User: Which surface does the binder cover on this Bacteroidota toxin of the type II toxin-antitoxin RelE/ParE family?

Target: MRVNWSKAALSQLEKALDFISGQGFIDYAIEVEDGIVSRIENLPENYNIYPIDKYKNGNDGSFRAFEFNEYRVSYRIKKSEIKILRIRHTSRKPLNY

Starting binder: ELSLASLFTEEAVEELARLYRENGRRALVAYARRAKEAGLSREEVRKKLRRGLIYGVSYRDVRRAWEEVFSEQ

Folding the sequences together gives this model.
Amino acid sequence: MRVNWSKAALSQLEKALDFISGQGFIDYAIEVEDGIVSRIENLPENYNIYPIDKYKNGNDGSFRAFEFNEYRVSYRIKKSEIKILRIRHTSRKPLNY
Amino acid sequence: ELSLASLFTEEAVEELARLYRENGRRALVAYARRAKEAGLSREEVRKKLRRGLIYGVSYRDVRRAWEEVFSEQ
Repeated sequence: MRVNWSKAALSQLEKALDFISGQGFIDYAIEVEDGIVSRIENLPENYNIYPIDKYKNGNDGSFRAFEFNEYRVSYRIKKSEIKILRIRHTSRKPLNY
Repeated sequence: ELSLASLFTEEAVEELARLYRENGRRALVAYARRAKEAGLSREEVRKKLRRGLIYGVSYRDVRRAWEEVFSEQ
């Protein structure tokens, strides 16, 4: 089982990291990147340890999410891959999808 | 193998991922060194390497290649 990044999710990560580093917090931006991406890369071995995503409409149990340092990462468990769907700051109004 | 102008294109990231599948982290290190020599900042180089995640480049190797190139200062 492998990780598959959507373009949307990577773009959202890039925007988050650019915002943090633009505030002058370069070390914190690296910490957020490392924490988020390391947890994503561990998902193939531990995909069911995070809760079902309450913001996914019609969730059949395959859509899950975790939060790290005020960012929420949403993903989908498929037969041969973990699809990374979106990464959003938790202070933003949640959007169902 | 990549020209200076091609270092900044999406095609360059796809080619880097292909070279990574053949040569492992060494392909990332070589790219990062060329980008640094071309004048990209350490943050810009990290961003370029990170774009490889879409094409199956492992984050561990991105981080280690970036650290190798920028810890040699």

Model: It covers a mostly helical face. The target offers a hydrophobic patch around Trp5 and Leu10, and an acidic stretch that includes Glu14, Asp18, Glu33 and Asp34. The binder meets these through its fourth and fifth helices. All structures and binding outcomes here are computed, not measured. Each variant edits the incumbent, the best binder so far.

User: I'm worried Arg46Leu might wreck binding. Should I be?

Model: Yes, binding is predicted to worsen greatly. Arg46, in helix 4, forms salt bridges with the target's Glu33 and Asp34, whereas leucine makes no lasting contact. Binder Arg63 picks up Asp34, but apparently cannot replace the lost charge pairing.

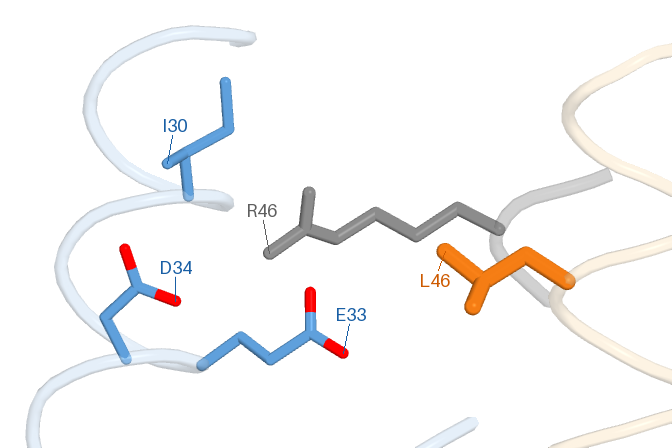
Arg46Leu beside target Ile30, Glu33 and Asp34, with the old side chain gray, the new one orange and target residues blue. Each close-up shows one of several predicted models, with close polar atoms joined by dashes; the text follows the consensus of the predictions, so the two can differ.

User: True or false: Leu53Gln makes the binder weaker.

Model: True, it is predicted to be far weaker. Leu53, in helix 4, rests against target Trp5, and with glutamine no reliable complex emerges. A polar amide probably suits this hydrophobic patch poorly.

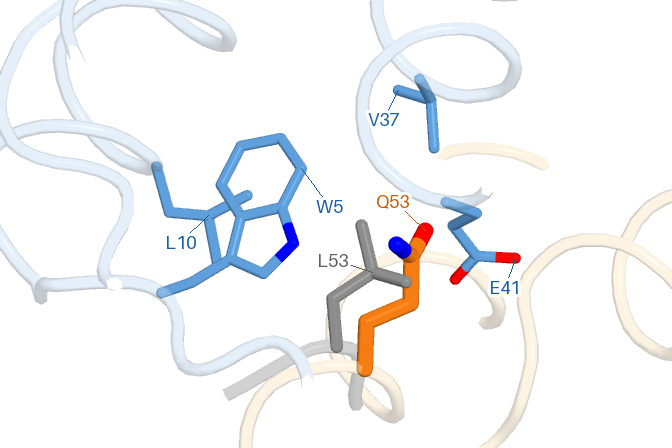
Leu53Gln with target Trp5, Leu10, Val37 and Glu41.

User: Is Ile54Leu likely to gain or lose affinity?

Model: It is predicted to gain, and becomes the incumbent. Isoleucine, in helix 4, touches target Lys7 and Leu10; leucine keeps both and adds Trp5. A few contacts elsewhere drop away, but branching farther from the backbone seems to fit this patch better.

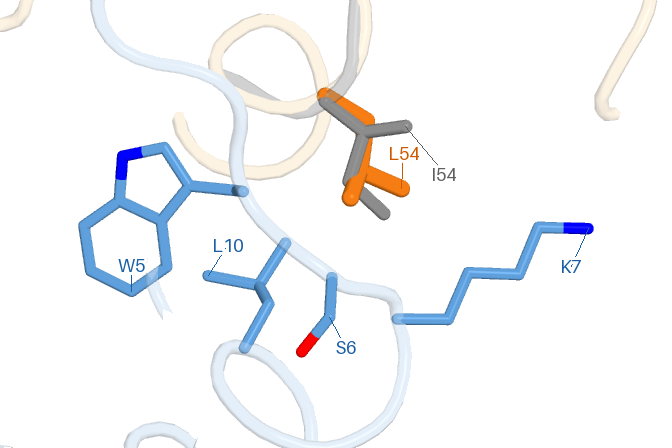
Ile54Leu with target Trp5, Lys7 and Leu10.

User: Should I worry about Ala12Gly with Glu14Lys?

Model: No, the pair should enhance binding, and both edits carry forward. Neither helix 2 position holds a contact with the target before or after. Binder Arg46 regains its packing against target Glu33, but the contacts don't really explain the gain, and neither edit can be credited alone.

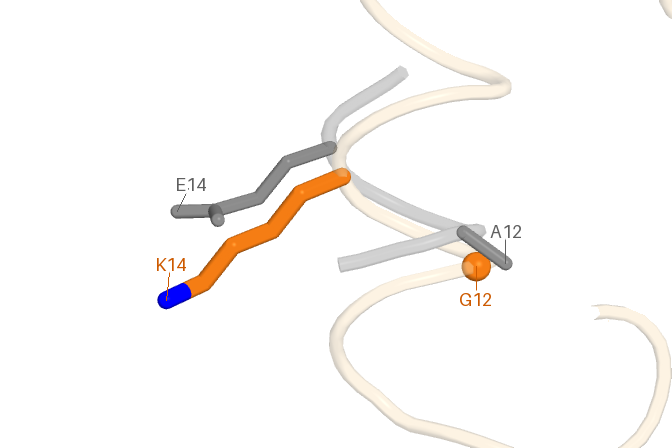
Ala12Gly and Glu14Lys, with no target residue near enough to draw.

User: True or false: Ser58Val with Tyr59Lys weakens binding.

Model: True, the predicted loss is large. Ser58, in a loop, only grazes target Glu41. Tyr59, in helix 5, lies across target Glu33, Asp34, Val37 and Glu41 and hydrogen-bonds to Asp34. The variant has no convincing docked arrangement. Losing the ring is a plausible cause, though the edits aren't separated.

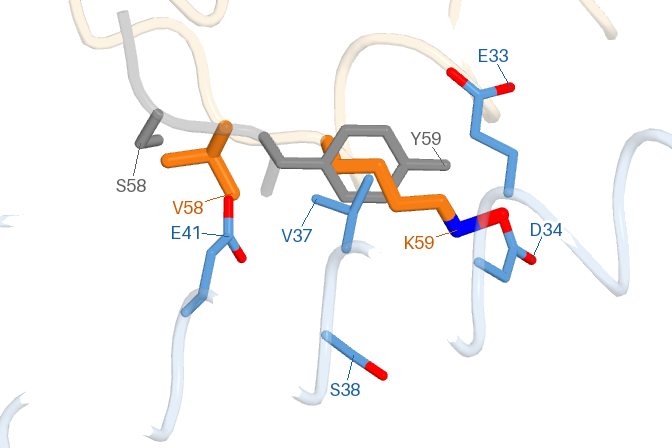
Ser58Val and Tyr59Lys with target Glu33, Asp34, Val37 and Glu41.

User: How would you assess Arg51Leu with Leu53Ala?

Model: It is expected to lose much affinity. In the incumbent, Arg51 of helix 4 pairs with target Glu14, and Leu53 touches Trp5. With the charge removed and the hydrophobic side chain shortened, the binder cannot be placed with confidence. Either change could be responsible.

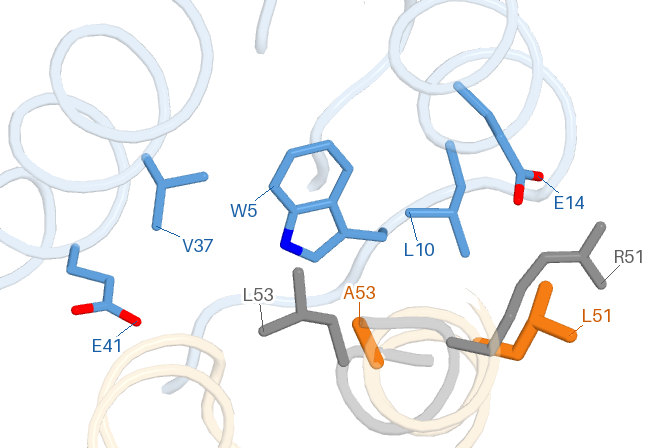
Arg51Leu and Leu53Ala with target Trp5, Leu10 and Glu14.

User: Might Tyr59Ala wreck binding?

Model: Yes, binding is predicted to fall sharply. Alanine keeps contact with target Val37 and Glu41, including the backbone hydrogen bond to Glu41, but no longer reaches Glu33 or Asp34. This single edit suggests that the tyrosine's ring and hydroxyl supply something the backbone cannot.

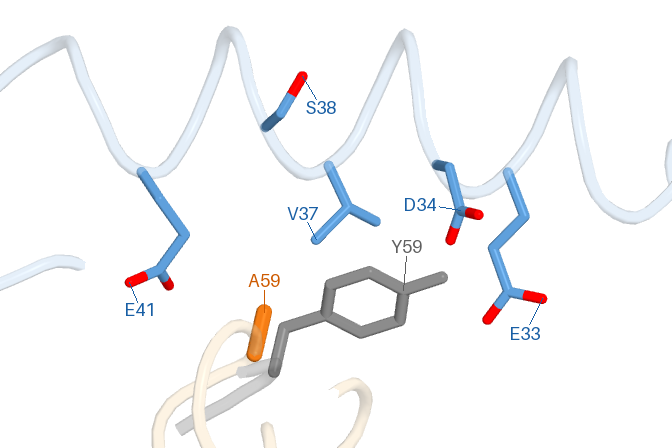
Tyr59Ala with target Glu33, Asp34, Val37 and Glu41.

User: True or false: Tyr59Arg with Arg63Asp gives a weaker binder.

Model: True, much weaker by prediction, with no trustworthy pose. Arginine might seem suited to the nearby acids, but it may not reproduce tyrosine's packing. Arg63, also in helix 5, only brushes target Asp34, and an aspartate there could repel it. Their separate effects are unknown.

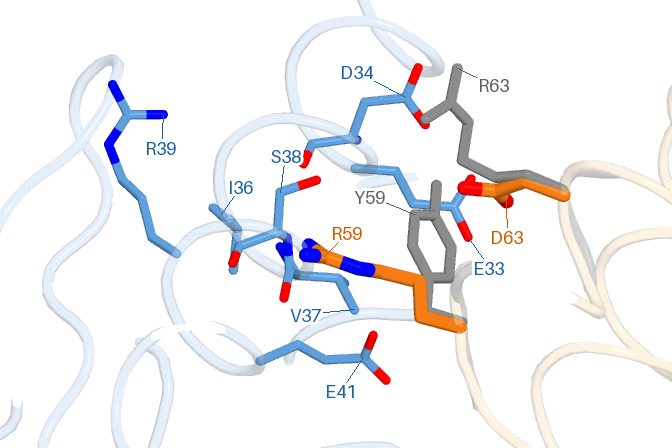
Tyr59Arg and Arg63Asp, laid onto the earlier design's pose, with target Glu33, Asp34, Val37 and Glu41.

User: Gain or loss for Glu43Tyr?

Model: A predicted gain, making this the incumbent. Glutamate, in helix 4, hardly reaches target Ile26. Tyrosine lies against target Leu17, Asp18 and Ser21 and forms hydrogen bonds with Asp18, including its backbone. Binder Arg42 also gains a salt bridge to target Asp27. The edit probably helps by covering more surface while removing a negative charge near an acidic face.

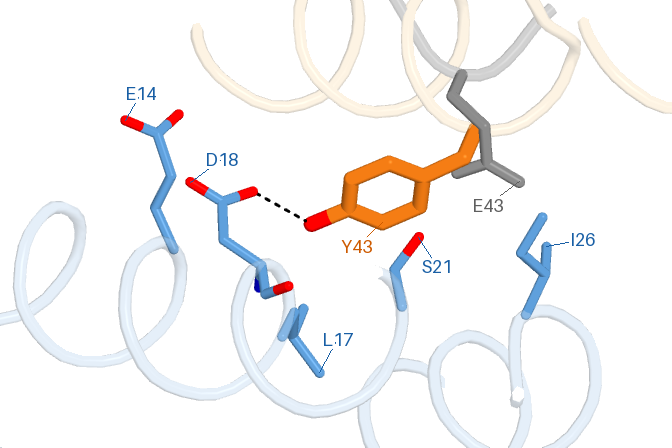
Glu43Tyr with target Leu17, Asp18, Ser21 and Ile26.

User: Is Arg60Glu cause for concern?

Model: No, it seems to leave predicted binding alone, so the incumbent stays. Although this helix 5 position is next to Tyr59, neither arginine nor glutamate engages the target, which probably explains why reversing the charge is tolerated.

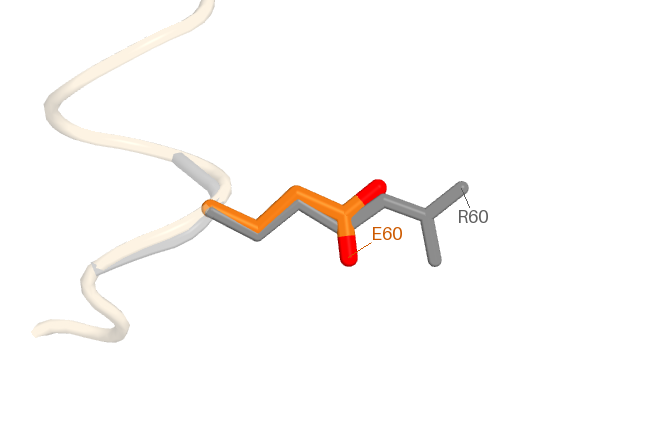
Arg60Glu, with no target residue close enough to show.

User: True or false: Leu53Ala with Tyr59Phe weakens the binder.

Model: True, it is modelled as weaker. Ala53 gives up target Trp5 and only skims Leu10. Phe59, lacking a hydroxyl, loses the hydrogen bonds to target Glu33 and Asp34 and settles against Trp5, Leu10 and Val37. The ring may partly fill the space leucine leaves, but neither edit's share is isolated.

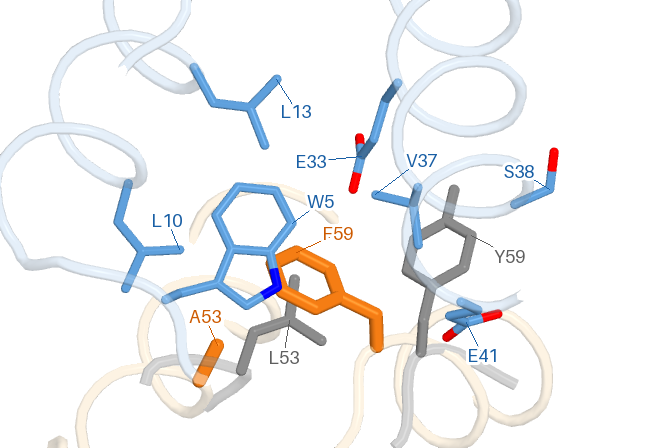
Leu53Ala and Tyr59Phe with target Trp5, Leu10, Glu33 and Val37.

User: Would Glu37Arg gain or lose affinity?

Model: Likely neither; predicted affinity holds, and the edit is not kept. This helix 3 position makes no sustained target contact with either charge. Target Asp34 trades its salt bridge with binder Arg46 for one with Arg63, with no evident net benefit.

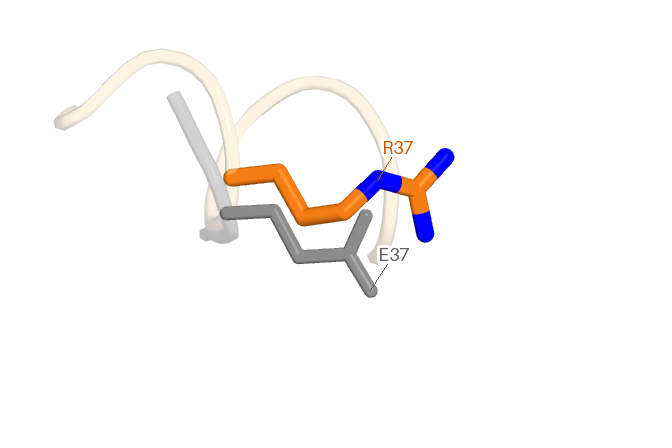
Glu37Arg, with no target residue within drawing range.

User: Should Leu54Trp with Tyr59Asn worry me?

Model: Yes, binding is predicted to be far worse. Trp54 still touches target Trp5 and Leu10 but loses Lys7, and binder Leu53 comes off Trp5. Asn59 retains Val37 and forms a backbone hydrogen bond to Glu41, but misses Glu33 and Asp34. Crowding at 54 and short reach at 59 may both contribute.

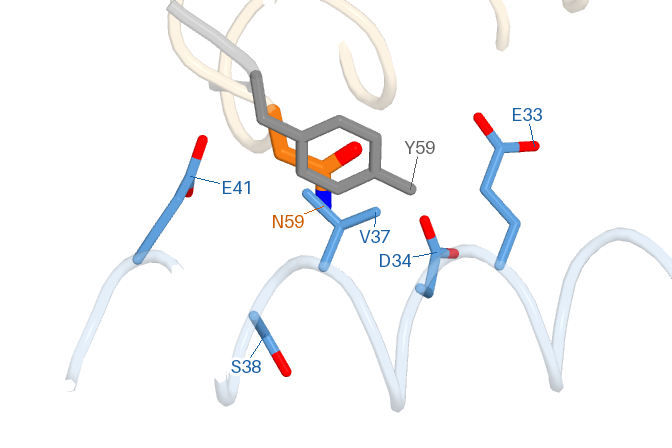
Tyr59Asn with target Glu33, Asp34, Val37 and Glu41.

User: True or false: Glu22Arg with Arg63Lys makes binding weaker.

Model: False; predicted binding barely shifts, and the incumbent stands. Position 22, in helix 2, stays clear of the target. Lys63 turns a glancing contact with target Asp34 into a salt bridge, but binder Arg46 loses its own bridge to that residue, so the changes may cancel.

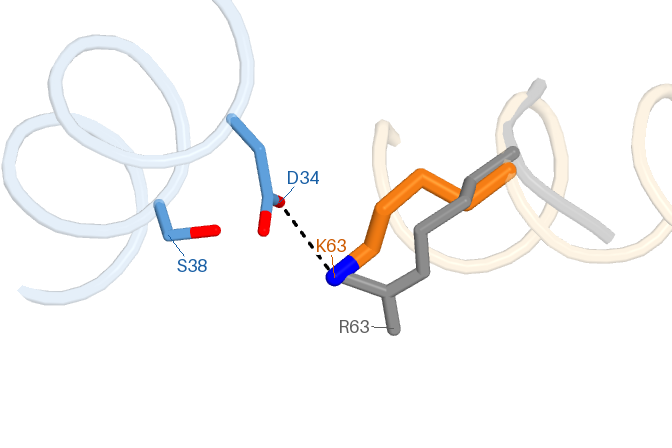
Arg63Lys with target Asp34 and Ser38.

User: What is your assessment of Glu1Met?

Model: Affinity is expected to stay about the same, so nothing changes hands. The binder's first residue sits in a loop and has no steady hold on the target as either glutamate or methionine.

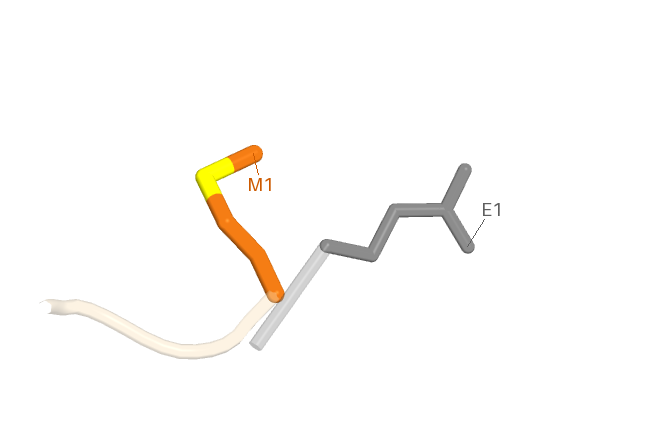
Glu1Met, with the old binder laid onto the new pose and no target residue near enough to draw.

User: Could Leu19Arg ruin binding?

Model: No, predicted binding is essentially unchanged, and the incumbent remains. Neither side chain at this helix 2 position engages the target, so the added positive charge presumably has no acid to pair with there.

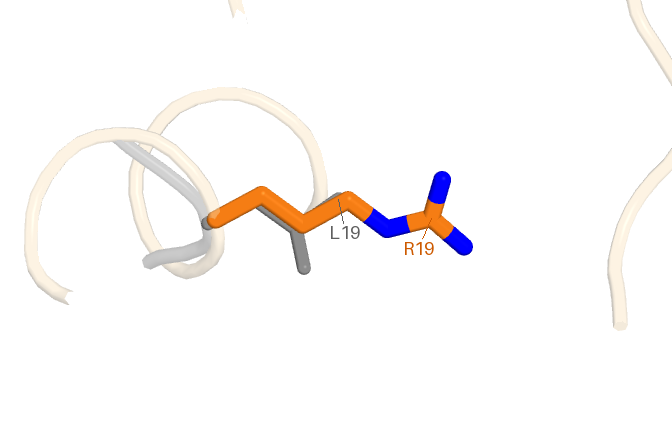
Leu19Arg, with no target residue close enough to appear.

User: True or false: Lys47Met with Arg63Met weakens binding.

Model: True, the prediction is weaker binding. Lys47, in helix 4, leans on target Glu14 and forms a salt bridge with Asp18, which methionine merely brushes. Binder Tyr43 also loses some of its hold on Leu17 and Asp18. Position 63 stays marginal, so the lost lysine is the likelier cause, though it isn't tested alone.

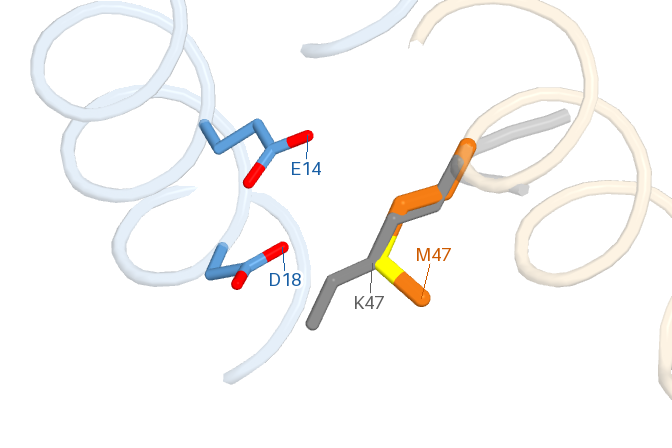
Lys47Met with target Glu14 and Asp18.

User: Does Arg42Gly with Arg63Leu stand to gain or lose affinity?

Model: It is predicted to lose a great deal. Gly42 gives up the salt bridge to target Asp27, and binder Tyr43 and Arg50 both come away from Leu17. Leu63 only grazes Asp34. Glycine may also loosen helix 4, but the paired edits leave the blame uncertain.

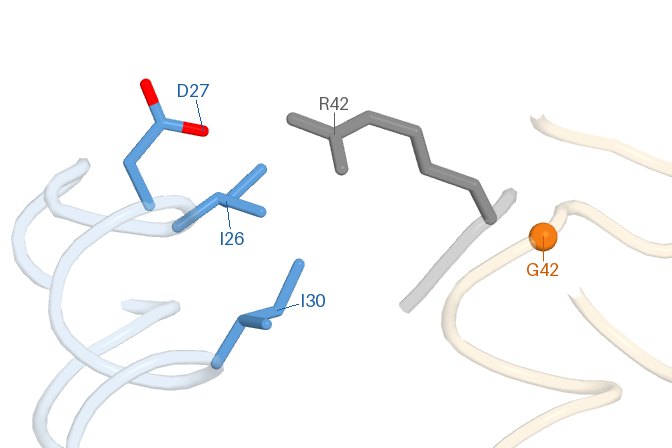
Arg42Gly with target Ile26, Asp27 and Ile30.

User: Should I be worried about Arg51Leu by itself?

Model: Yes, binding is predicted to worsen. Arginine forms a salt bridge with target Glu14, while leucine makes only faint contact with Leu10 and Glu14. Despite the hydrophobic patch nearby, this position appears better served by a charge.

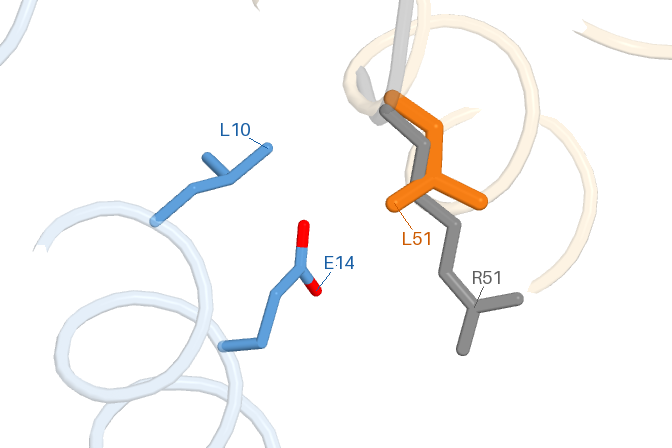
Arg51Leu with target Leu10 and Glu14.

User: Which design comes out best overall?

Model: The one carrying Ile54Leu, Ala12Gly, Glu14Lys and Glu43Tyr. It is predicted to bind far better than the start, and its interface is modelled with confidence.

Final binder: ELSLASLFTEEGVKELARLYRENGRRALVAYARRAKEAGLSRYEVRKKLRRGLLYGVSYRDVRRAWEEVFSEQ

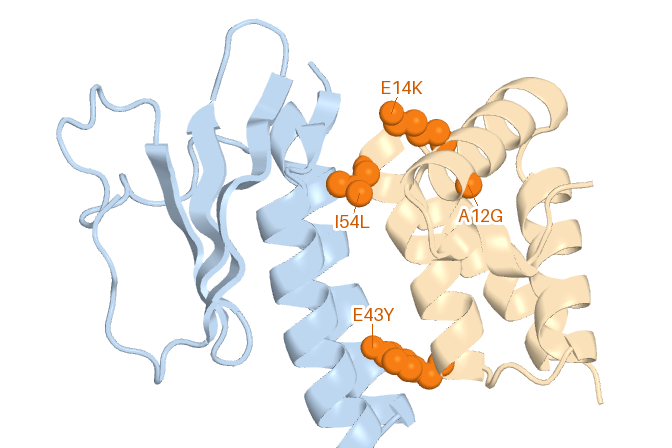
The whole final complex, with the target pale blue, the binder pale orange and side chains that differ from the start as orange spheres.

User: So what does this target want from a binder?

Model: The predictions favor positive side chains along helix 4, facing the target's acids: Arg46 for Glu33 and Asp34, and Arg51 for Glu14. Lys47 for Asp18 and Arg42 for Asp27 are supported only by paired edits. Binder Arg50 also pairs with target Glu33, Glu10 with target Lys7, and Trp66 rests on target Ile30, though none of these is tested by an edit.

They also favor leucines at binder positions 53 and 54 against the target's Trp5 patch, and two tyrosines that combine packing with hydrogen bonding: Tyr43 at target Leu17 and Asp18, and Tyr59 at target Glu33, Asp34 and Val37.

They argue against replacing the salt-bridging residues of helix 4 with uncharged ones, making position 53 polar, or giving up Tyr59, since every variant that replaces it fares worse. Edits away from the interface mostly leave predicted binding unchanged, apart from the unexplained gain from Ala12Gly with Glu14Lys.